# Changes to an antibody Fv against the toxin RelE

The starting design was an antibody Fv modelled against the bacterial toxin RelE, with its binding loops spread over several strands, adjoining loops and a helix.

Target: MRVIAKHHLVDYWTKHSDTEQPLKSWYDEVSKAEWKTPQDIKRQYASASFVANNRVVFNIKGNTYRLIVAVAYRFGAVYIQFVGTHRQYDQVDAATVETE

Starting design: VH: EVQLVQSGAEVKKPGESLKISCKGSGYTYTVLEIGWVRQMPGKGLEWMGIILLSLSKARYSPSFQGQVTISADKSITTAYLQWSSLKASDTAMYYCARTTGPPGFALDHWGQGTLVTVSS VL: DIVMTQTPLSSPVTLGQPASISCRSSQSLVLLEDRTGLYWLQQRPGQPPRLLIYEVSNRFSGVPDRFSGSGAGTDFTLKISRVEAEDVGVYYCMQGAQLPDTFGGGTKVEIK

In silico complex, binder last:
Amino acid sequence: MRVIAKHHLVDYWTKHSDTEQPLKSWYDEVSKAEWKTPQDIKRQYASASFVANNRVVFNIKGNTYRLIVAVAYRFGAVYIQFVGTHRQYDQVDAATVETE
Amino acid sequence: EVQLVQSGAEVKKPGESLKISCKGSGYTYTVLEIGWVRQMPGKGLEWMGIILLSLSKARYSPSFQGQVTISADKSITTAYLQWSSLKASDTAMYYCARTTGPPGFALDHWGQGTLVTVSS
Amino acid sequence: DIVMTQTPLSSPVTLGQPASISCRSSQSLVLLEDRTGLYWLQQRPGQPPRLLIYEVSNRFSGVPDRFSGSGAGTDFTLKISRVEAEDVGVYYCMQGAQLPDTFGGGTKVEIK
Repeated sequence: MRVIAKHHLVDYWTKHSDTEQPLKSWYDEVSKAEWKTPQDIKRQYASASFVANNRVVFNIKGNTYRLIVAVAYRFGAVYIQFVGTHRQYDQVDAATVETE
Repeated sequence: EVQLVQSGAEVKKPGESLKISCKGSGYTYTVLEIGWVRQMPGKGLEWMGIILLSLSKARYSPSFQGQVTISADKSITTAYLQWSSLKASDTAMYYCARTTGPPGFALDHWGQGTLVTVSS
Repeated sequence: DIVMTQTPLSSPVTLGQPASISCRSSQSLVLLEDRTGLYWLQQRPGQPPRLLIYEVSNRFSGVPDRFSGSGAGTDFTLKISRVEAEDVGVYYCMQGAQLPDTFGGGTKVEIK
């Protein structure tokens, strides 16, 4: 998948160093992945949640952090929409949240 | 409010070129996929193709591959449908629609349609 | 391509009576265990289509509760519990499970 954009992850882990290795691992795995359907994601990330507007929610470092992406399956692209703590995640609408 | 506004009706002769537009406004999402749908007079809906505006990358139904060009201008949030040489059989209503694809909403916002008439 | 077969082609109905529209796909539309890429559209005379039902049974915003969807796998149904004059038009099923997206042939609902 083409991940758009890596700098959202880099900016976050620079401020939250315990996320650096989990987010780097996620980025590397997803960059090599070919997700054509939601089932492809579920097979790779069994705890992933699927919400409206092609949004997928990943758990990062167990339950500590959430990563929300929008997936364009038809074009092989993944858009970073949110990175934050579980508490911050509870305050956003996963279907509509966007990076600044 | 999300809106898709299409260019006006066209009356053309066979062999002429045409480019029609679909302009989006009021979006809360950074990822926008626009599909084009043909409806021939008195007939059903036919999916023509889809474009991801952010990448200007289009994919076509096999029936329309090589028959039309789907393009975008990301800077004005606009998708285009284009013919290099119109045929009388291209006479139809053409809709654009937003599609986020499954899972979720699909074709949840539609343009008003562009009537294209091709006659001698 | 996934073929969507819709029946009936026409459904004349007495005002206030129910209508039922069937859609069958040539392949399973299941995306996930609990998610299925089947949609219903309404096109009123002279208007663009609008989304009625997403993912088999979920009503889109602003759609009256007299519209309901059901089904699984390859067999799906749209029901209108009590047809009103504003429900006249053509109804389409559409699959988004596999490219290219495909539509059913449409069902015309009209008042007899």

Numbering is sequential along each chain. Binder residues are marked heavy or light, and all others belong to RelE.

The heavy chain gathered around target loop residues Arg74 and Phe75, covered Tyr79 on a strand and reached the loop bearing Asn53 and Asn54. The light chain met Arg74, strand residue Phe50, and the helix at Pro38 and Gln39. All structures and outcomes here were computed predictions, not measurements.

## Heavy glutamate 33 to aspartate; light leucine 31 to glycine

Heavy Glu33 lay against Phe75, and light Leu31 grazed Gln39. Were the binder to take both changes, the predicted result would be a large loss of binding. No reliable pose emerged to show which shortened side chain mattered.

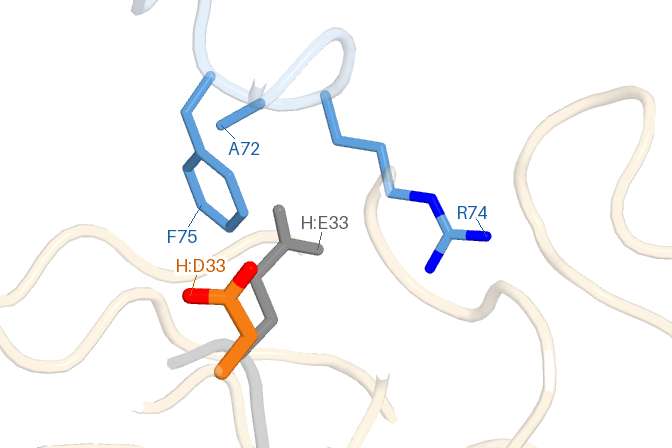
Heavy glutamate 33 (gray) to aspartate (orange), overlaid on the earlier pose, with target Ala72, Arg74 and Phe75 (blue). Dashes in these pictures mark polar contacts in a single prediction; the description keeps to bonds found in a majority of the models.

## Heavy serine 54 to methionine, threonine 100 to valine, glycine 101 to glutamate; light arginine 35 to glycine

Hydrogen bonds joined heavy Ser54 to Tyr79, the heavy Thr100 backbone to Asn54, and light Arg35 to the Phe50 backbone. Heavy Gly101 brushed Asn54 and Arg74. The computed consequence was greatly weakened binding. The variant could not be placed with confidence, leaving the cause open.

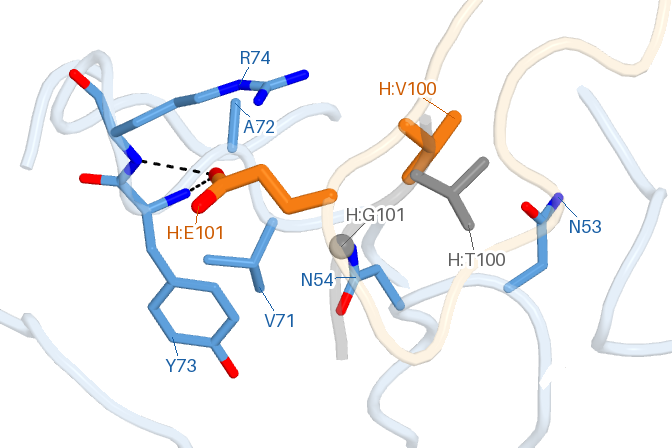
Heavy glycine 101 to glutamate and threonine 100 to valine, with target Asn53, Asn54 and Arg74.

## Heavy threonine 99 to valine

Heavy Thr99, in CDR-H3, made only glancing contact with Arg74. With valine, predicted affinity improved, and the change was carried forward.

Heavy Val99 had no lasting target contact itself. However, heavy Gly101 gained a backbone-to-backbone hydrogen bond with Asn53, and heavy Phe105 settled against Tyr73 and Arg74, while heavy Ile50 lost Arg74 and heavy Arg98 lost Asn53. Replacing a hydroxyl with a methyl may have favored a better-fitting loop shape.

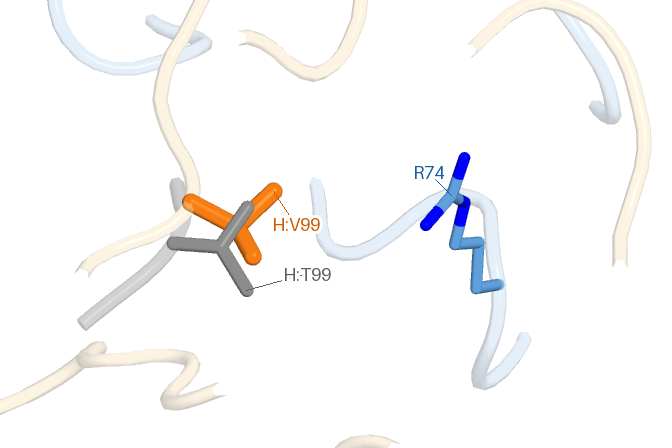
Heavy threonine 99 to valine, with target Arg74.

## Heavy valine 31 to glutamate; light leucine 31 to alanine, glutamate 33 to arginine, aspartate 101 to threonine

Heavy Val31 rested on Ala70 and Tyr79, the light Leu31 and Glu33 backbones hydrogen-bonded to Gln39, and light Asp101 formed a salt bridge with Arg74. These changes produced much weaker modelled binding. No dependable pose remained, but placing a charge on a hydrophobic patch and removing a partner of Arg74 were both plausible costs.

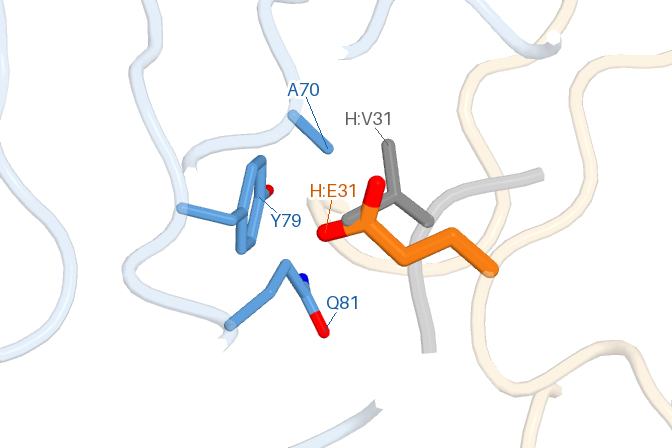
Heavy valine 31 to glutamate, overlaid on the earlier pose, with target Ala70, Tyr79 and Gln81.

## Heavy arginine 59 to tyrosine

Heavy Arg59 hydrogen-bonded to the Arg74 backbone and lay along Phe75. The prediction for tyrosine was a large loss of binding. The pose was uncertain, though a rigid ring probably could not reproduce arginine's flexible reach to the backbone.

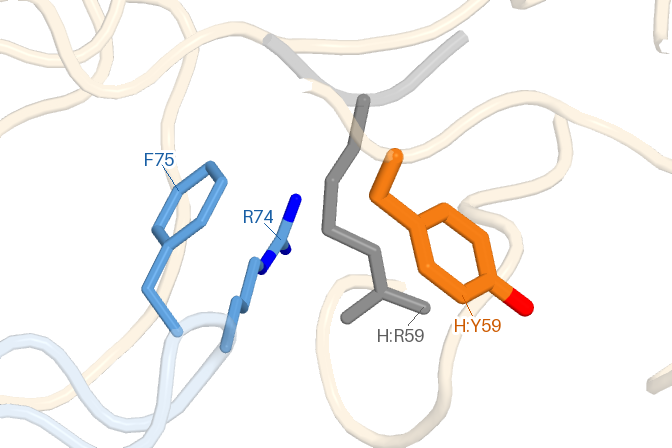
Heavy arginine 59 to tyrosine, with target Arg74 and Phe75.

## Heavy threonine 30 to proline, glycine 101 to serine, phenylalanine 105 to glutamate; light leucine 32 to asparagine

Backbone hydrogen bonds linked heavy Thr30 to Glu98 and heavy Gly101 to Asn53 and Asn54. Heavy Phe105 met Tyr73 and Arg74, while light Leu32 nestled among Pro38, Gln39, Lys42 and Phe50. This variant was predicted to be far less able to bind.

The pose shifted. Heavy Pro30 found Tyr79 and Gln81, and heavy Ser101 found Tyr73, but heavy Glu105 disengaged and light Asn32 only skimmed Gln39. Lost hydrophobic packing may have outweighed the new contacts.

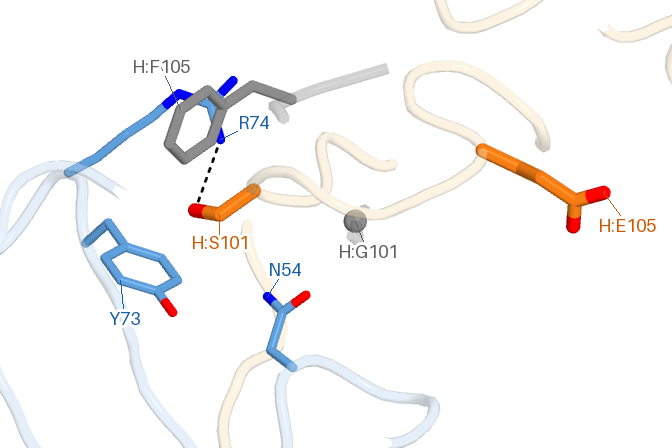
Heavy glycine 101 to serine and phenylalanine 105 to glutamate, with target Asn54, Tyr73 and Arg74 and the old binder overlaid on the new pose.

## Heavy leucine 52 to serine, leucine 55 to glutamate

In CDR-H2, heavy Leu52 covered Ala72, Phe75 and Tyr79, and heavy Leu55 touched Ile4. Were both changes adopted, binding would be expected to fall.

Heavy Ser52 kept only Phe75. Heavy Glu55 gained a salt bridge with Arg2 and a hydrogen bond to Tyr79, but heavy Ser54 lost its hydrogen bond and heavy Lys57 sat near the like-charged Arg2. The polar gains apparently did not repay these costs.

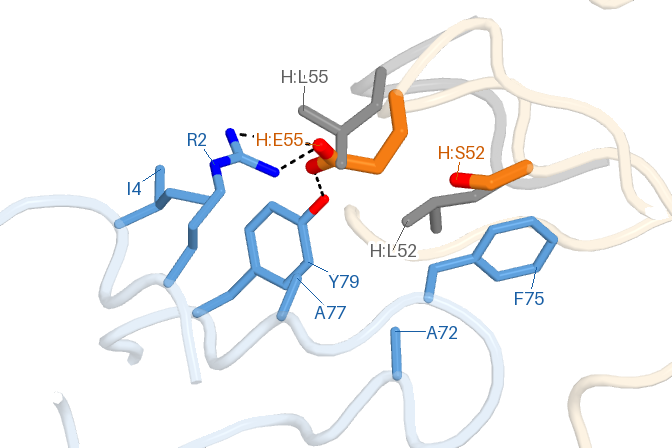
Heavy leucine 55 to glutamate and leucine 52 to serine, with target Arg2, Ile4, Phe75 and Tyr79.

## Heavy threonine 28 to valine, tyrosine 29 to phenylalanine, leucine 52 to isoleucine; light glycine 96 to serine

Heavy Thr28 grazed Glu98, heavy Tyr29 touched and hydrogen-bonded to Asn53, and heavy Leu52 covered Ala72, Phe75 and Tyr79. The light Gly96 backbone hydrogen-bonded to Arg74. The predicted consequence was sharply weakened binding. Without a trustworthy pose, none of these conservative changes could be singled out.

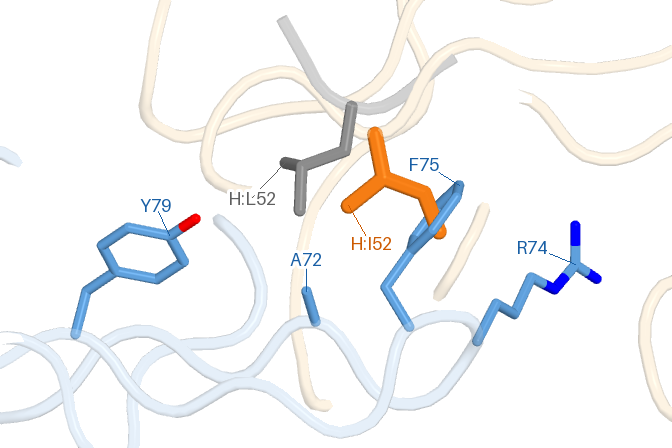
Heavy leucine 52 to isoleucine, overlaid on the earlier pose, with target Ala72, Phe75 and Tyr79.

## Heavy glycine 101 to methionine

Heavy Gly101 paired its backbone with those of Asn53 and Asn54. With methionine, computed affinity worsened. The hydrogen bonds survived, so the contacts did not explain the decline; the loop may prefer glycine's flexibility.

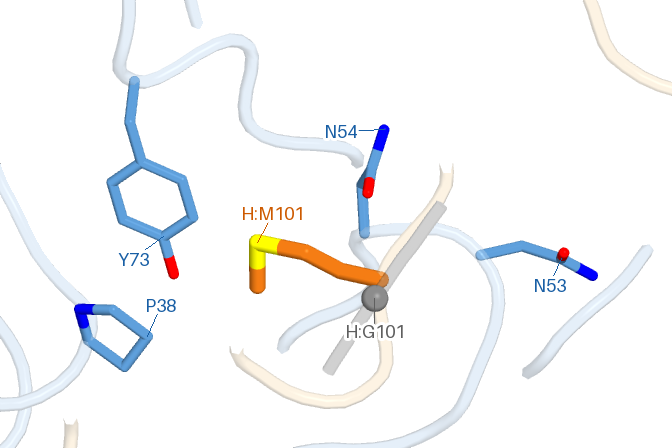
Heavy glycine 101 to methionine, with target Pro38, Asn53, Asn54 and Tyr73.

## Heavy threonine 28 to isoleucine, threonine 100 to glutamine, proline 102 to arginine; light leucine 32 to serine

Heavy Thr28 brushed Glu98, and heavy Thr100 brushed Asn53 and Asn54. Heavy Pro102 rested on Val51, Ala52 and Asn54, while light Leu32 spanned the helix and Phe50. Together the changes produced weaker predicted binding.

The new heavy side chains made marginal contact at most, and light Ser32 retained only Gln39. Reduced packing was a likely cause.

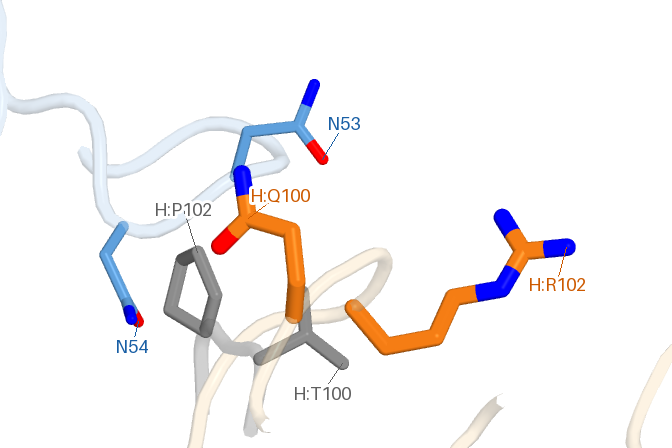
Heavy proline 102 to arginine and threonine 100 to glutamine, with target Asn53 and Asn54 and the old binder overlaid on the new pose.

## Heavy arginine 59 to lysine, phenylalanine 105 to tyrosine

Heavy Arg59 held the Arg74 backbone and Phe75, and heavy Phe105 leaned on Tyr73 and Arg74. The computed verdict was a loss of binding.

Heavy Lys59 preserved arginine's contacts, but heavy Tyr105 lost Tyr73 and neighboring CDR-H3 contacts rearranged. The added hydroxyl may have disturbed that loop, although neither change was tested alone.

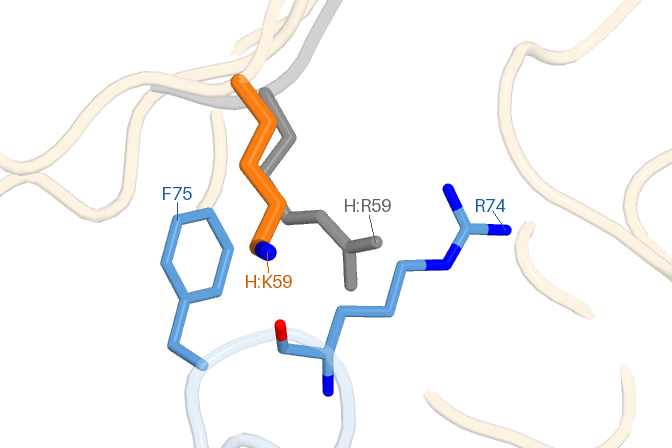
Heavy arginine 59 to lysine, with target Arg74 and Phe75.

## Light leucine 32 to tryptophan, glutamate 33 to glutamine

Light Leu32 sat among Pro38, Gln39, Lys42 and Phe50, and the light Glu33 backbone hydrogen-bonded to Gln39. The variant was expected to be much less able to bind.

Light Trp32 lost Lys42 and Phe50, light Gln33 scarcely reached Gln39, and heavy-chain hydrogen bonds to Asn53 disappeared. Tryptophan was perhaps too bulky for the site.

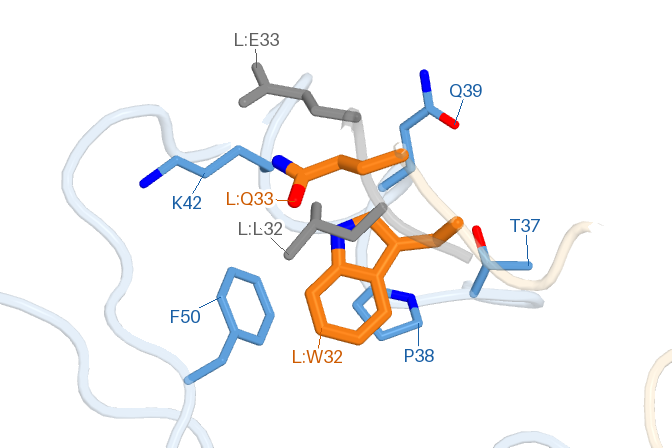
Light leucine 32 to tryptophan and glutamate 33 to glutamine, with target Pro38, Gln39, Lys42 and Phe50.

## Heavy serine 54 to methionine

Heavy Ser54 touched and hydrogen-bonded to Tyr79. Were methionine to replace it, the predicted result would be a loss of binding. Heavy Met54 kept the packing without the bond, suggesting that the small hydroxyl mattered. Heavy Tyr29 and light Glu33 also lost hydrogen bonds.

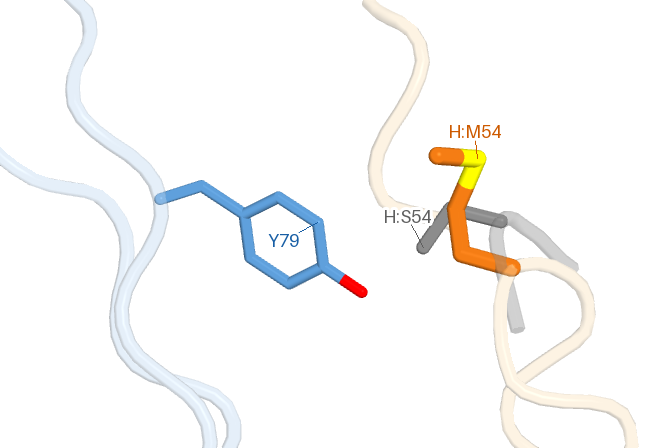
Heavy serine 54 to methionine, with target Tyr79.

## Heavy threonine 30 to isoleucine, valine 31 to leucine, proline 102 to lysine; light alanine 97 to tyrosine

The heavy Thr30 backbone hydrogen-bonded to Glu98, heavy Val31 met Ala70 and Tyr79, and heavy Pro102 met Val51, Ala52 and Asn54. Light Ala97 had no consistent contact. The modelled consequence was strengthened binding, making this the best design so far.

Heavy Ile30 reached Tyr79, heavy Leu31 added Val71 and Ala72, and heavy Lys102 lay against Asn53. Light Tyr97 and light Leu31 both gained Thr37. Broader hydrophobic coverage probably outweighed lost hydrogen bonds, including those to Asn53 and Gln39, though no single change could be credited.

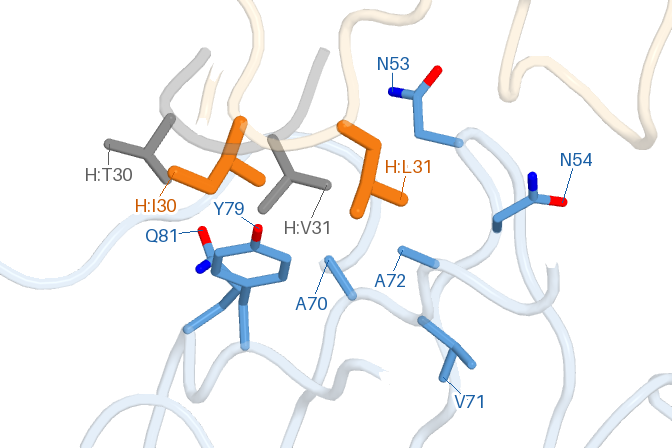
Heavy valine 31 to leucine and threonine 30 to isoleucine, with target Ala70, Val71, Ala72 and Tyr79.

## Heavy leucine 32 to aspartate; light glycine 37 to alanine

Neither heavy Leu32 nor light Gly37 held a steady contact with RelE. With both changes, predicted affinity improved, and they were kept. The replacements made no steady contact either, so the gain went unexplained; an effect on loop shape was possible.

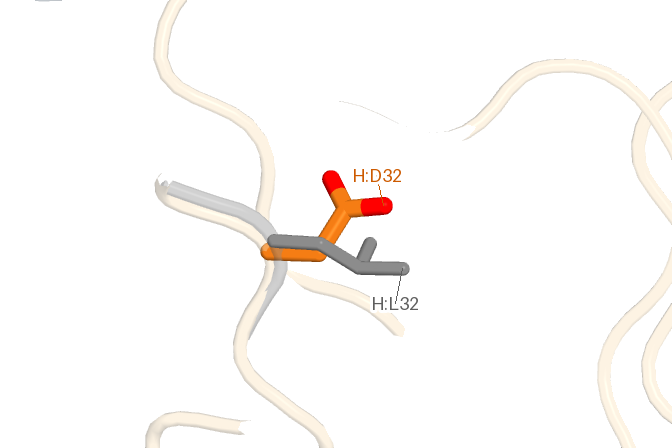
Heavy leucine 32 to aspartate, with no target residue near enough to draw.

## Heavy leucine 52 to aspartate; light leucine 31 to phenylalanine

In the best design so far, heavy Leu52 touched Phe75, while light Leu31 lay on Thr37 and Pro38 and paired backbones with Gln39. These changes produced far weaker computed binding.

Both replacements kept those contacts, but heavy Glu33 lost a salt bridge with Arg74, heavy Ser54 its bond to Tyr79, and heavy Leu55 its contact with Ile4. A carboxylate beside Phe75 may have unsettled its neighbors.

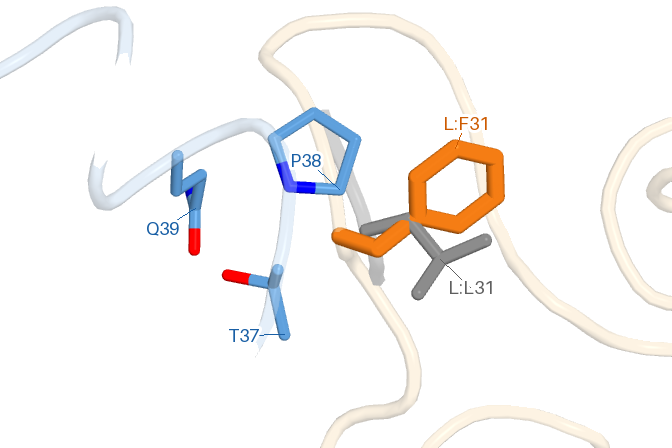
Light leucine 31 to phenylalanine, with target Thr37, Pro38 and Gln39.

## Heavy tyrosine 29 to serine; light leucine 31 to glutamine

Heavy Tyr29 rested on Asn53, hydrogen-bonding to its backbone and to Arg55. Light Leu31 contacted Thr37, Pro38 and Gln39. The prediction was a loss of binding. Heavy Ser29 lost steady contact, probably being too short, while light Gln31 lost Thr37 and heavy Leu55 lost Ile4.

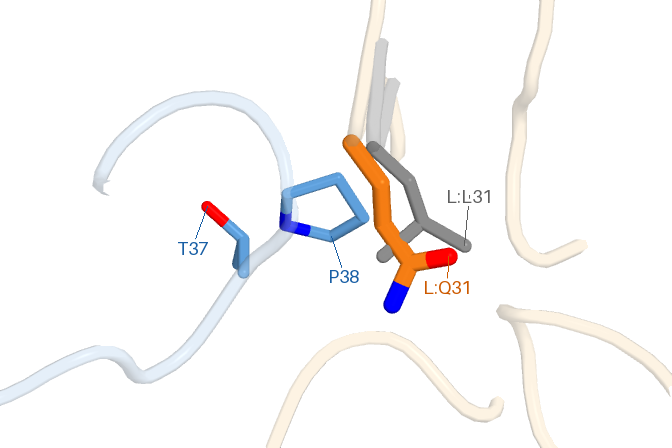
Light leucine 31 to glutamine, with target Thr37 and Pro38.

## Light leucine 32 to lysine

Light Leu32 sat against Pro38 and Phe50. Lysine was predicted to leave the binder far less able to bind. Light Lys32 touched only Gln39, light Leu31 lost Pro38, and heavy Phe105 lost Tyr73 and Arg74. The hydrophobic site apparently could not accommodate a charge.

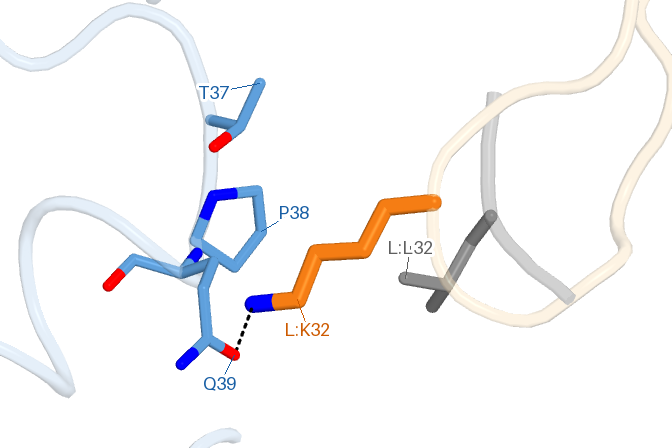
Light leucine 32 to lysine, with target Thr37, Pro38 and Gln39 and the old binder overlaid on the new pose.

## The final design and what the predictions favored

The best design overall combined heavy threonine 30 to isoleucine, valine 31 to leucine, leucine 32 to aspartate, threonine 99 to valine and proline 102 to lysine with light glycine 37 to alanine and alanine 97 to tyrosine. Its predicted binding was far better than the starting design's, with a confidently modelled interface.

Final design: VH: EVQLVQSGAEVKKPGESLKISCKGSGYTYILDEIGWVRQMPGKGLEWMGIILLSLSKARYSPSFQGQVTISADKSITTAYLQWSSLKASDTAMYYCARVTGKPGFALDHWGQGTLVTVSS VL: DIVMTQTPLSSPVTLGQPASISCRSSQSLVLLEDRTALYWLQQRPGQPPRLLIYEVSNRFSGVPDRFSGSGAGTDFTLKISRVEAEDVGVYYCMQGYQLPDTFGGGTKVEIK

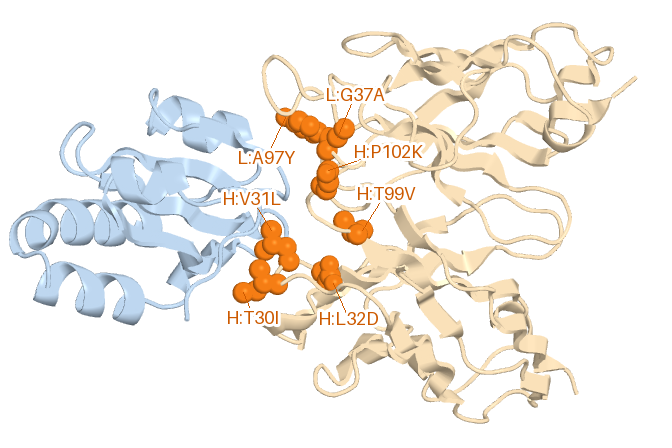
The final complex, with RelE pale blue, the binder pale orange and side chains that differ from the start as orange spheres.

The predictions favored surrounding target Arg74 with acidic partners, heavy Glu33 and light Asp101, and covering the Tyr73 to Phe75 loop with hydrophobic ones: heavy Ile50, Leu52 and Phe105, and light Leu99. Heavy Arg59 supplied a long hydrogen-bond donor to that loop's backbone.

Around target Ala70 and Tyr79, they favored aliphatic side chains at heavy 30 and 31 and a small hydroxyl at heavy 54. The Asn53 loop suited heavy Tyr29 and heavy Gly101, while the patch around Pro38 and Phe50 suited leucines at light 31 and 32. Positions without direct contact also counted, as heavy Val99 showed.

The clearest things to avoid, each tested alone, were lysine at light 32, tyrosine at heavy 59, and methionine at heavy 54 or 101. Combined changes also argued against polar or oversized residues at light 32, and against trading the leucines of CDR-H2 for polar or acidic side chains.